Side-chain substitutions in a minibinder against a Halobacteriales protein phosphatase

The target is a protein phosphatase from unclassified Halobacteriales.

Target sequence: MGESDNRGRIAYRFSSAAPEEQYVYGACSPGWHSAADQETCLDEWIRFMNSEGIERVCCLQAGCHLDSERANVSAYREAFGRNRVLHTPVPDQHLIDIDTLDDEILPFLAESAAAGEPVVVHSLAGVTRPGQVLAAWLVHGRGYESTEAVDTVIEMGRDPTAAVDAGNATRSELFELLGALGERGHDE

Starting minibinder sequence: MSLEELIERANKQDIEGFKELAEMLYDGKVSKEEVKKRLNPDAFQDFLEVYQYVVFEKKKEKRR

The predicted pose of the binder on its target:
Amino acid sequence: MGESDNRGRIAYRFSSAAPEEQYVYGACSPGWHSAADQETCLDEWIRFMNSEGIERVCCLQAGCHLDSERANVSAYREAFGRNRVLHTPVPDQHLIDIDTLDDEILPFLAESAAAGEPVVVHSLAGVTRPGQVLAAWLVHGRGYESTEAVDTVIEMGRDPTAAVDAGNATRSELFELLGALGERGHDE
Amino acid sequence: MSLEELIERANKQDIEGFKELAEMLYDGKVSKEEVKKRLNPDAFQDFLEVYQYVVFEKKKEKRR
Repeated sequence: MGESDNRGRIAYRFSSAAPEEQYVYGACSPGWHSAADQETCLDEWIRFMNSEGIERVCCLQAGCHLDSERANVSAYREAFGRNRVLHTPVPDQHLIDIDTLDDEILPFLAESAAAGEPVVVHSLAGVTRPGQVLAAWLVHGRGYESTEAVDTVIEMGRDPTAAVDAGNATRSELFELLGALGERGHDE
Repeated sequence: MSLEELIERANKQDIEGFKELAEMLYDGKVSKEEVKKRLNPDAFQDFLEVYQYVVFEKKKEKRR
């Protein structure tokens, strides 16, 4: 692994949910670091994800599928396969609805891990919405305690507590959400 | 780059335009209300995520 490999991971904020996590990753969107002439941003992002072994995409952005040179769900489906792309727009700076996590996002991540097919969860900057999702994954899919999951995601460079910092949720509400997901995950 | 040019770039969802405009907002050179008024709704939603990133990075710098 050379310095150029590491530069790509830094540029895309690409890393796994935890040091031992093999399948679930977070990242920024295509075009996050690009200049205004962005004709190749989407293709470069897809090529990078392929080079890292990513086989599935979970896109958290609203409206991104309308811009051919940025996050583009149709392009993802062509590159990765129609059943390997999940588009679940979620609002930034708020807690993600538990039913969206439990019914859509976490099952998609669990399918990826069970199949041995790495998945990237991405937003625009790759910090806050992926931070919340990856913490939820560690609790639900990996059996982490809620505090441990939050601390781990922070250590990996993301922000799972943005909703609390923004004043749109309490810390208690965040940990109630995570605790509920932990109880549901043990049945899988 | 002028505010007008940054607004025009941000309305095209240019990420660097968002970052520069977000820096201006953080520095108090433009108000959030002005930005909200001048960006189309989709651009404003993406802008807010970029602004949150800028605030997060600025808080990190202050702790150092």

All structures and outcomes described here are computed predictions, plausible but not verified by measurement.

1. The first step makes the substitution A10S in helix 1 of the binder. All told, the variant is predicted to bind the target no differently from the starting design. Serine adds a hydroxyl to a small side chain, but neither sequence can be placed reliably on the target, so there are no contacts to compare. The starting design remains the incumbent, the best design so far and the basis for the next step.

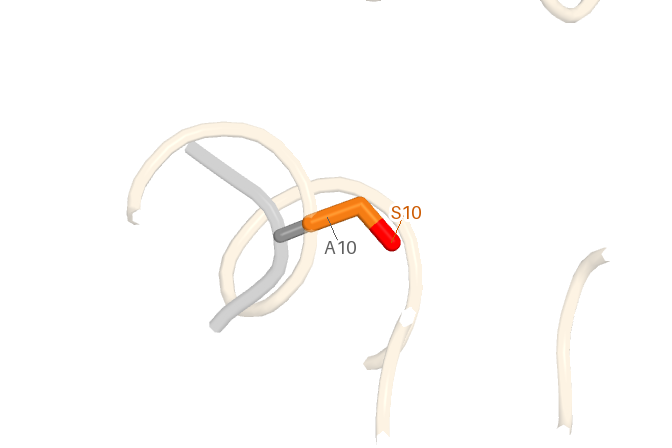
Close-up of A10S, with the old side chain in gray and the new one in orange; target residues, otherwise blue, are too distant to be drawn. Only one of the repeated predictions is pictured each time, with dashes for its possible hydrogen bonds; some don't hold up in repeat predictions, and the text doesn't count them.

2. K19E, in helix 2, is paired with L48Y, in helix 4. On this binder, the pair gives looser predicted binding. One substitution reverses a charge and the other exchanges a branched aliphatic side chain for a larger aromatic one. Without a dependable binding mode before or after, the effect cannot be traced to a contact or to either substitution, and both are discarded.

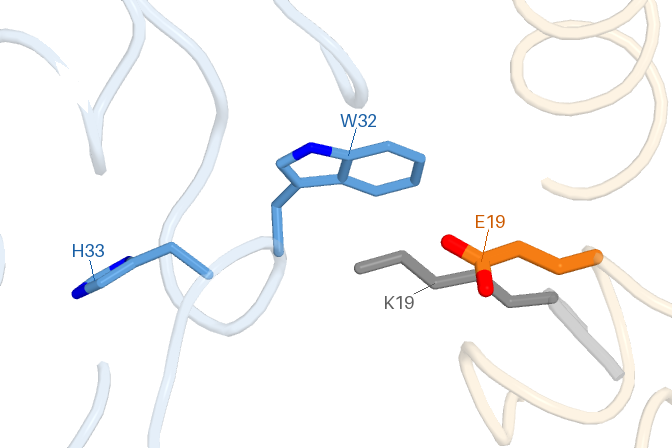
The binder's K19E substitution, shown with target residues W32 and H33.

3. With E16L, in helix 2, computed binding comes out about equal to that of the incumbent. Replacing a carboxylate with a hydrophobic group leaves the binder's position on the target unresolved, so the step says little about the surroundings of this residue. The binder keeps E16.

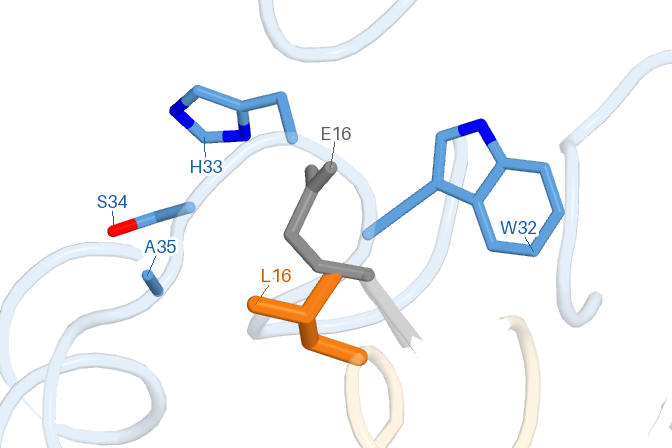
E16L on the binder, with W32, H33, S34 and A35 of the target.

4. This step combines I15G in helix 2 with E49A in helix 4. Overall, the variant is expected to bind the target more weakly. Glycine removes a hydrophobic side chain and tends to destabilize helices, while alanine removes an acidic group. Either could matter, but neither design has a trustworthy placement against which to judge them. The incumbent is unchanged.

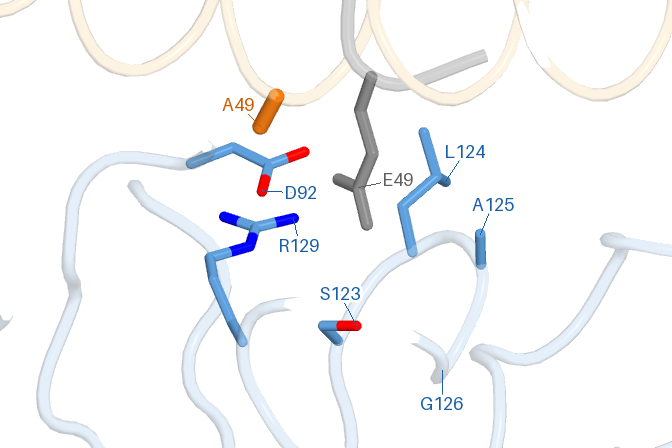
The binder's E49A substitution, with target residues D92, S123 to G126, and R129.

5. V50E changes helix 4 alone, and on this binder it loosens predicted binding. A compact nonpolar side chain becomes a longer, charged one, which would be costly if it had to be shielded from water. The arrangement of the complex is still uncertain, however, and no contact can support that inference. Valine is retained.

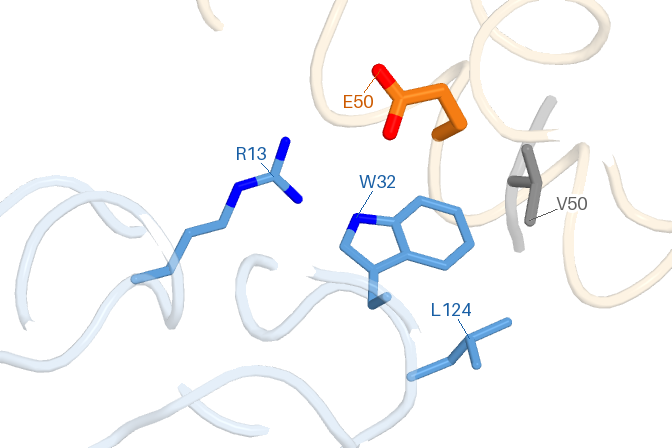
V50E on the binder, drawn with R13, W32 and L124 of the target.

6. With Y51E, also in helix 4, modelled binding comes out stronger than for the incumbent. The binder now takes up a well-defined position, in which its E51 forms a hydrogen bond with target Q93. A carboxylate is a good acceptor for a glutamine amide, and it may suit this polar site better than a bulky ring does. Since the tyrosine could not be located with confidence, the benefit of the new bond cannot be separated from that of removing the ring. The Y51E variant becomes the incumbent.

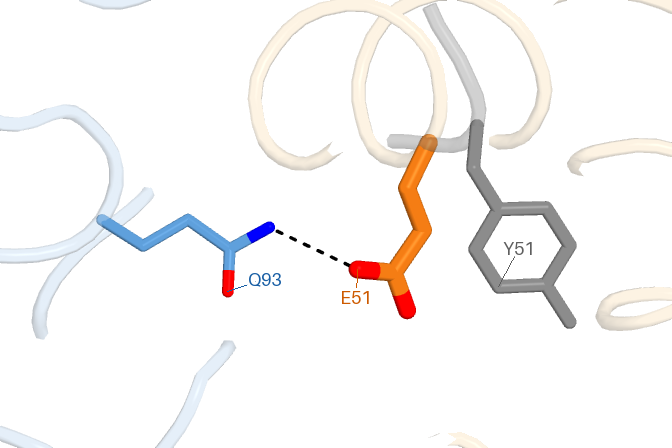
The binder's Y51E substitution and target residue Q93.

7. E51Y restores the tyrosine, while Q52R places an arginine beside it in helix 4. Taken together, the substitutions are predicted to make binding far weaker. In the incumbent, binder E51 is hydrogen-bonded to target Q93, and binder Q52 rests against target Q93 and T128. The variant no longer has a reliable binding mode. Undoing step 6 may be enough to account for this, so the separate effect of the arginine is unknown. Neither substitution is kept.

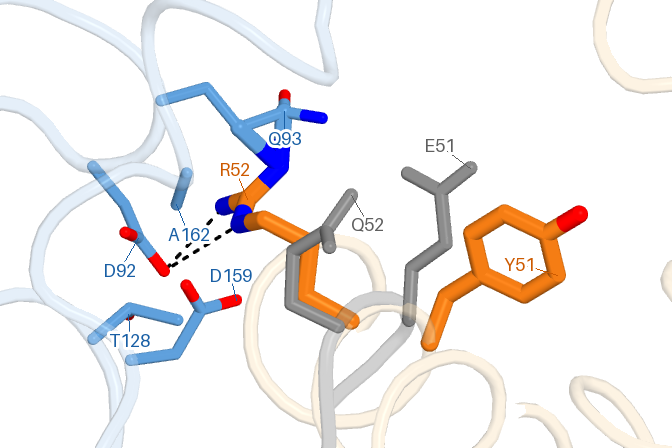
Q52R and E51Y on the binder, with target residues D92, Q93, T128, D159 and A162.

8. As for I15Y, in helix 2, the variant is computed to bind much more loosely. The incumbent's isoleucine lies against W32, R70 and L124 of the target, whereas the tyrosine variant cannot be positioned with any confidence. Target W32 and L124 offer a hydrophobic surface suited to an aliphatic side chain, and a larger ring with a polar tip probably fits it poorly. The binder keeps I15.

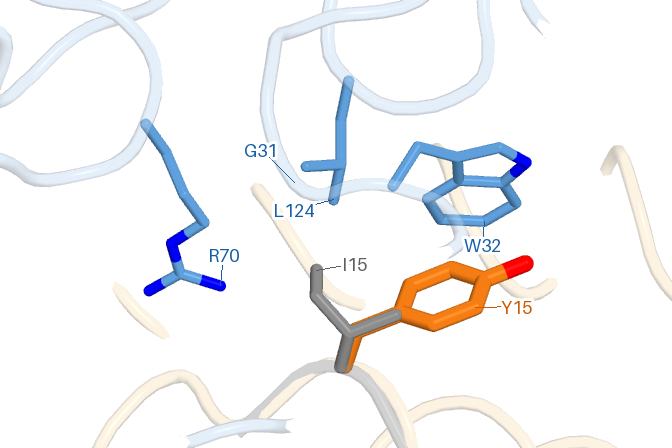
The I15Y variant laid onto the earlier design's pose, with target residues G31, W32, R70 and L124.

9. With E49D, in helix 4, predicted binding comes out far stronger than for the incumbent. The binder's glutamate forms a salt bridge with target R129 and hydrogen bonds with target S123 and the backbone of L124, A125 and G126, although it lies near the like charge of target D92. Backbone amides beside an arginine make a natural site for an anion. Aspartate, shorter by a methylene group, keeps the salt bridge, the bond to A125 and contact with L124, and it too is close to D92. The other hydrogen bonds are absent in this model. Elsewhere, binder Q52 gains contact with target A162, while binder F18 parts from target L124 and binder D46 loses its salt bridge to R129. These contacts do not explain so large a predicted gain, though a less flexible acid may cost less to hold in place. E49D joins Y51E in the incumbent.

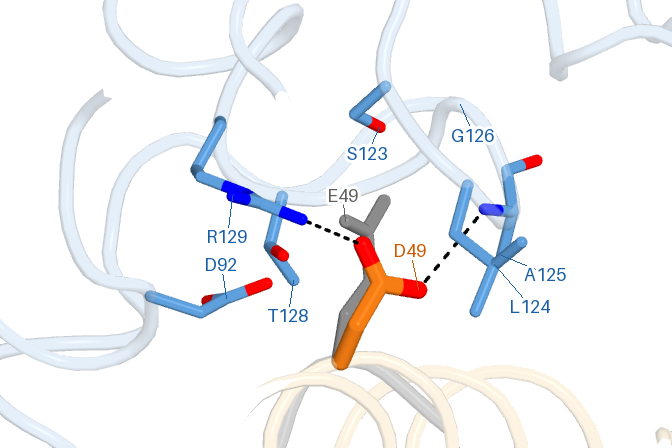
E49D on the binder, among target residues D92, S123 to G126, T128 and R129.

10. F56M lies farther along helix 4. On balance, the variant is expected to bind no differently from the incumbent. Phenylalanine spreads across target V127, G157, R158 and D159, of which methionine retains only V127. Binder Q52 loses contact with target Q93 and A162, and the salt bridge from binder E57 to target R13 disappears. Meanwhile, binder I15, F18 and D42 meet target G31, L124 and A62, respectively. Either these shifts offset one another or the ring's broader contact contributes little. The incumbent stays as it is.

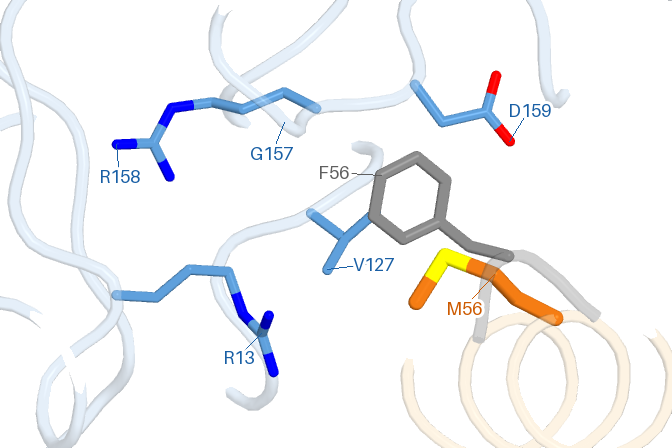
The binder's F56M substitution, with R13, V127, G157, R158 and D159 of the target.

11. V50E is now tried in the presence of E49D and Y51E. On this binder, it gives much looser predicted binding. Valine sits against target W32, and glutamate replaces that nonpolar contact with a hydrogen bond to the same residue. Binder Y53 gains contact with target V127, while target R13 loses both its salt bridge with binder E57 and its unfavorable proximity to binder K60. The new hydrogen bond probably fails to repay the cost of drawing a charge out of water onto a hydrophobic surface, a reading consistent with step 5. V50 is retained.

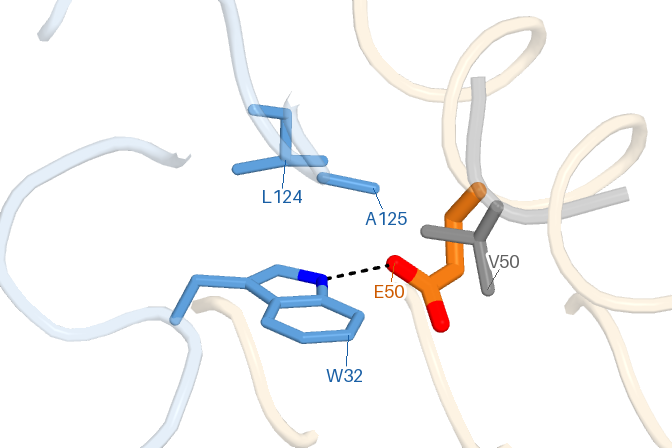
V50E on the binder, shown with target residues W32, L124 and A125.

12. With Q13L in the loop after helix 1 and L48M in helix 4, computed binding comes out far weaker than for the incumbent. Binder residue 13 trades a glancing contact with target R70 for an equally slight one with C64. At binder position 48, methionine preserves leucine's contact and backbone hydrogen bond with target Q93, and also reaches D92. Binder D46 regains its salt bridge to target R129 and binder D49 adds contacts with target D92 and L124, but binder Q52 leaves target A162 and binder F56 leaves target G157 and R158. This mixed picture does not account for the size of the predicted loss. Both substitutions are dropped.

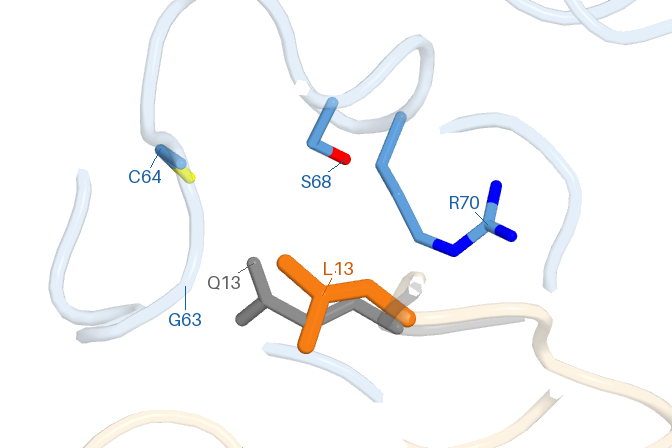
Q13L, with the old binder laid onto the new pose and target residues G63, C64, S68 and R70 drawn.

13. L48Y and K59E are made together in helix 4. All told, the variant is predicted to bind far more weakly. In the incumbent, binder L48 lies against target Q93 and binder K59 forms a salt bridge with target D165, but the variant has no dependable placement. Tyrosine may be too bulky beside Q93, and the charge reversal could turn attraction to D165 into repulsion. The step cannot distinguish these causes, and the incumbent stands.

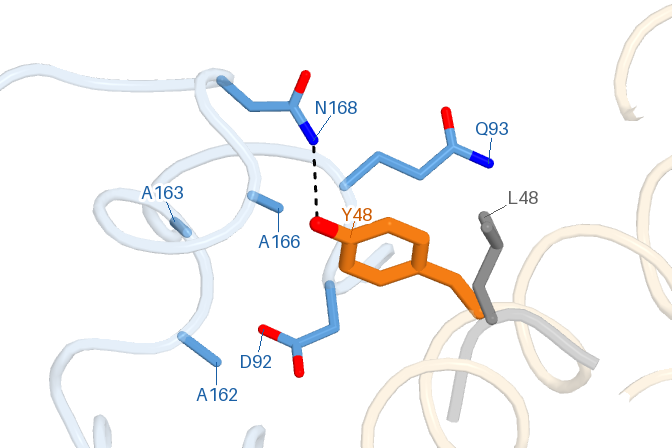
The binder's L48Y substitution, with target residues D92, Q93, A162, A163, A166 and N168.

14. In the case of L48F with Y53I, both in helix 4, the modelled binding is much looser. The incumbent's L48 meets target Q93 and its Y53 leans on target W32 and A125, whereas the variant's position on the target is unresolved. An aromatic residue at binder position 48 again accompanies a predicted loss, but again with a second substitution. Isoleucine may equally lack the reach and flat face that tyrosine offers target W32. Neither change is carried forward.

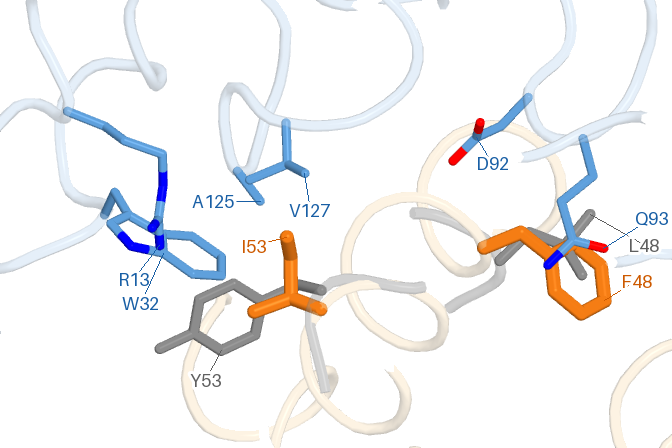
Y53I and L48F on the binder, with R13, W32, D92, Q93, A125 and V127 of the target.

15. With E51D and F56E in helix 4, predicted binding comes out about level with the incumbent. Aspartate maintains the hydrogen bond to target Q93, suggesting that either acid can serve at binder position 51. Glutamate at position 56 gives up the ring's contacts and lies near the like charge of target D159. The remaining contacts shift as they do in step 10. Tolerance of so different a side chain suggests that binder position 56 matters little, although compensation between the substitutions is possible. The incumbent is retained.

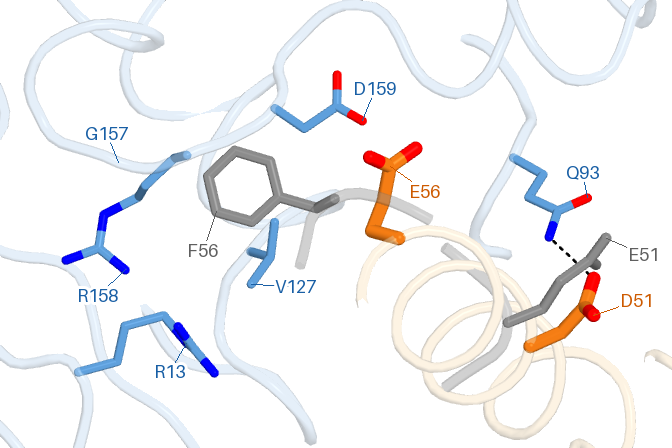
F56E and E51D on the binder, with target residues R13, Q93, V127 and G157 to D159.

16. Q13M, in the loop after helix 1, is combined with Q52S in helix 4. Overall, the variant is predicted to bind the target more strongly. Where binder Q13 only grazes target R70, methionine settles against target G63, whose lack of a side chain leaves the backbone accessible. Binder Q52 touches target Q93, T128 and A162; the smaller serine keeps T128, loses A162 and forms a hydrogen bond with Q93. Binder F56 withdraws from target G157 and R158, and binder E57 loses its salt bridge to target R13. Binder I15, F18 and D42 gain the same contacts as in steps 10 and 15, where predicted binding is unchanged. The methionine contact and the serine hydrogen bond are therefore likelier explanations, though neither is tested alone. Both substitutions are kept.

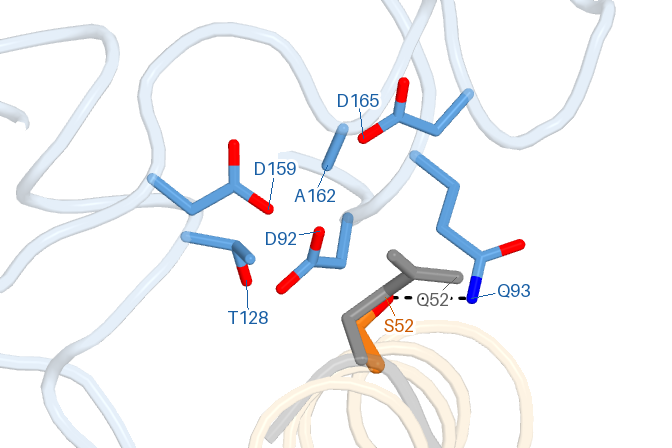
The binder's Q52S substitution, with target residues D92, Q93, T128, D159, A162 and D165.

The best design overall carries Q13M, E49D, Y51E and Q52S. Its interface is modelled with confidence, and its predicted binding is far stronger than that of the starting design.

Final minibinder sequence: MSLEELIERANKMDIEGFKELAEMLYDGKVSKEEVKKRLNPDAFQDFLDVESYVVFEKKKEKRR

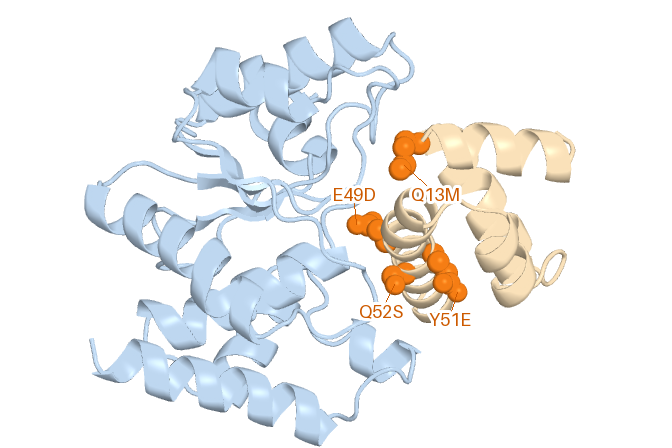
The whole final complex, with the target in pale blue, the binder in pale orange and the side chains that differ from the start as orange spheres.

The predictions favor a binder whose helix 4 presents acidic side chains to the target's S123 to A125 loop and R129. Aspartate is preferred to glutamate at binder position 49, where in the final model it pairs with target R129 and forms hydrogen bonds with S123 and the backbone of L124 and A125. Binder D46, which is never varied, also pairs with R129 and bonds to the backbone of target A62 and G63. Target Q93 is served by hydrogen-bonding partners, notably an acid at binder position 51 and a serine at 52, the latter supported only in combination with methionine at 13.

Beside this polar region, the predictions favor covering target W32 and L124 with moderately sized aliphatic residues at binder positions 15 and 50. Leucine at 48, tyrosine at 53 and lysine at 59 are prudent to keep, although the evidence comes only from paired substitutions, whereas position 56 appears permissive. The models argue most clearly against tyrosine at binder positions 15 and 51, and against glutamate at position 50, even when it offers a new hydrogen bond.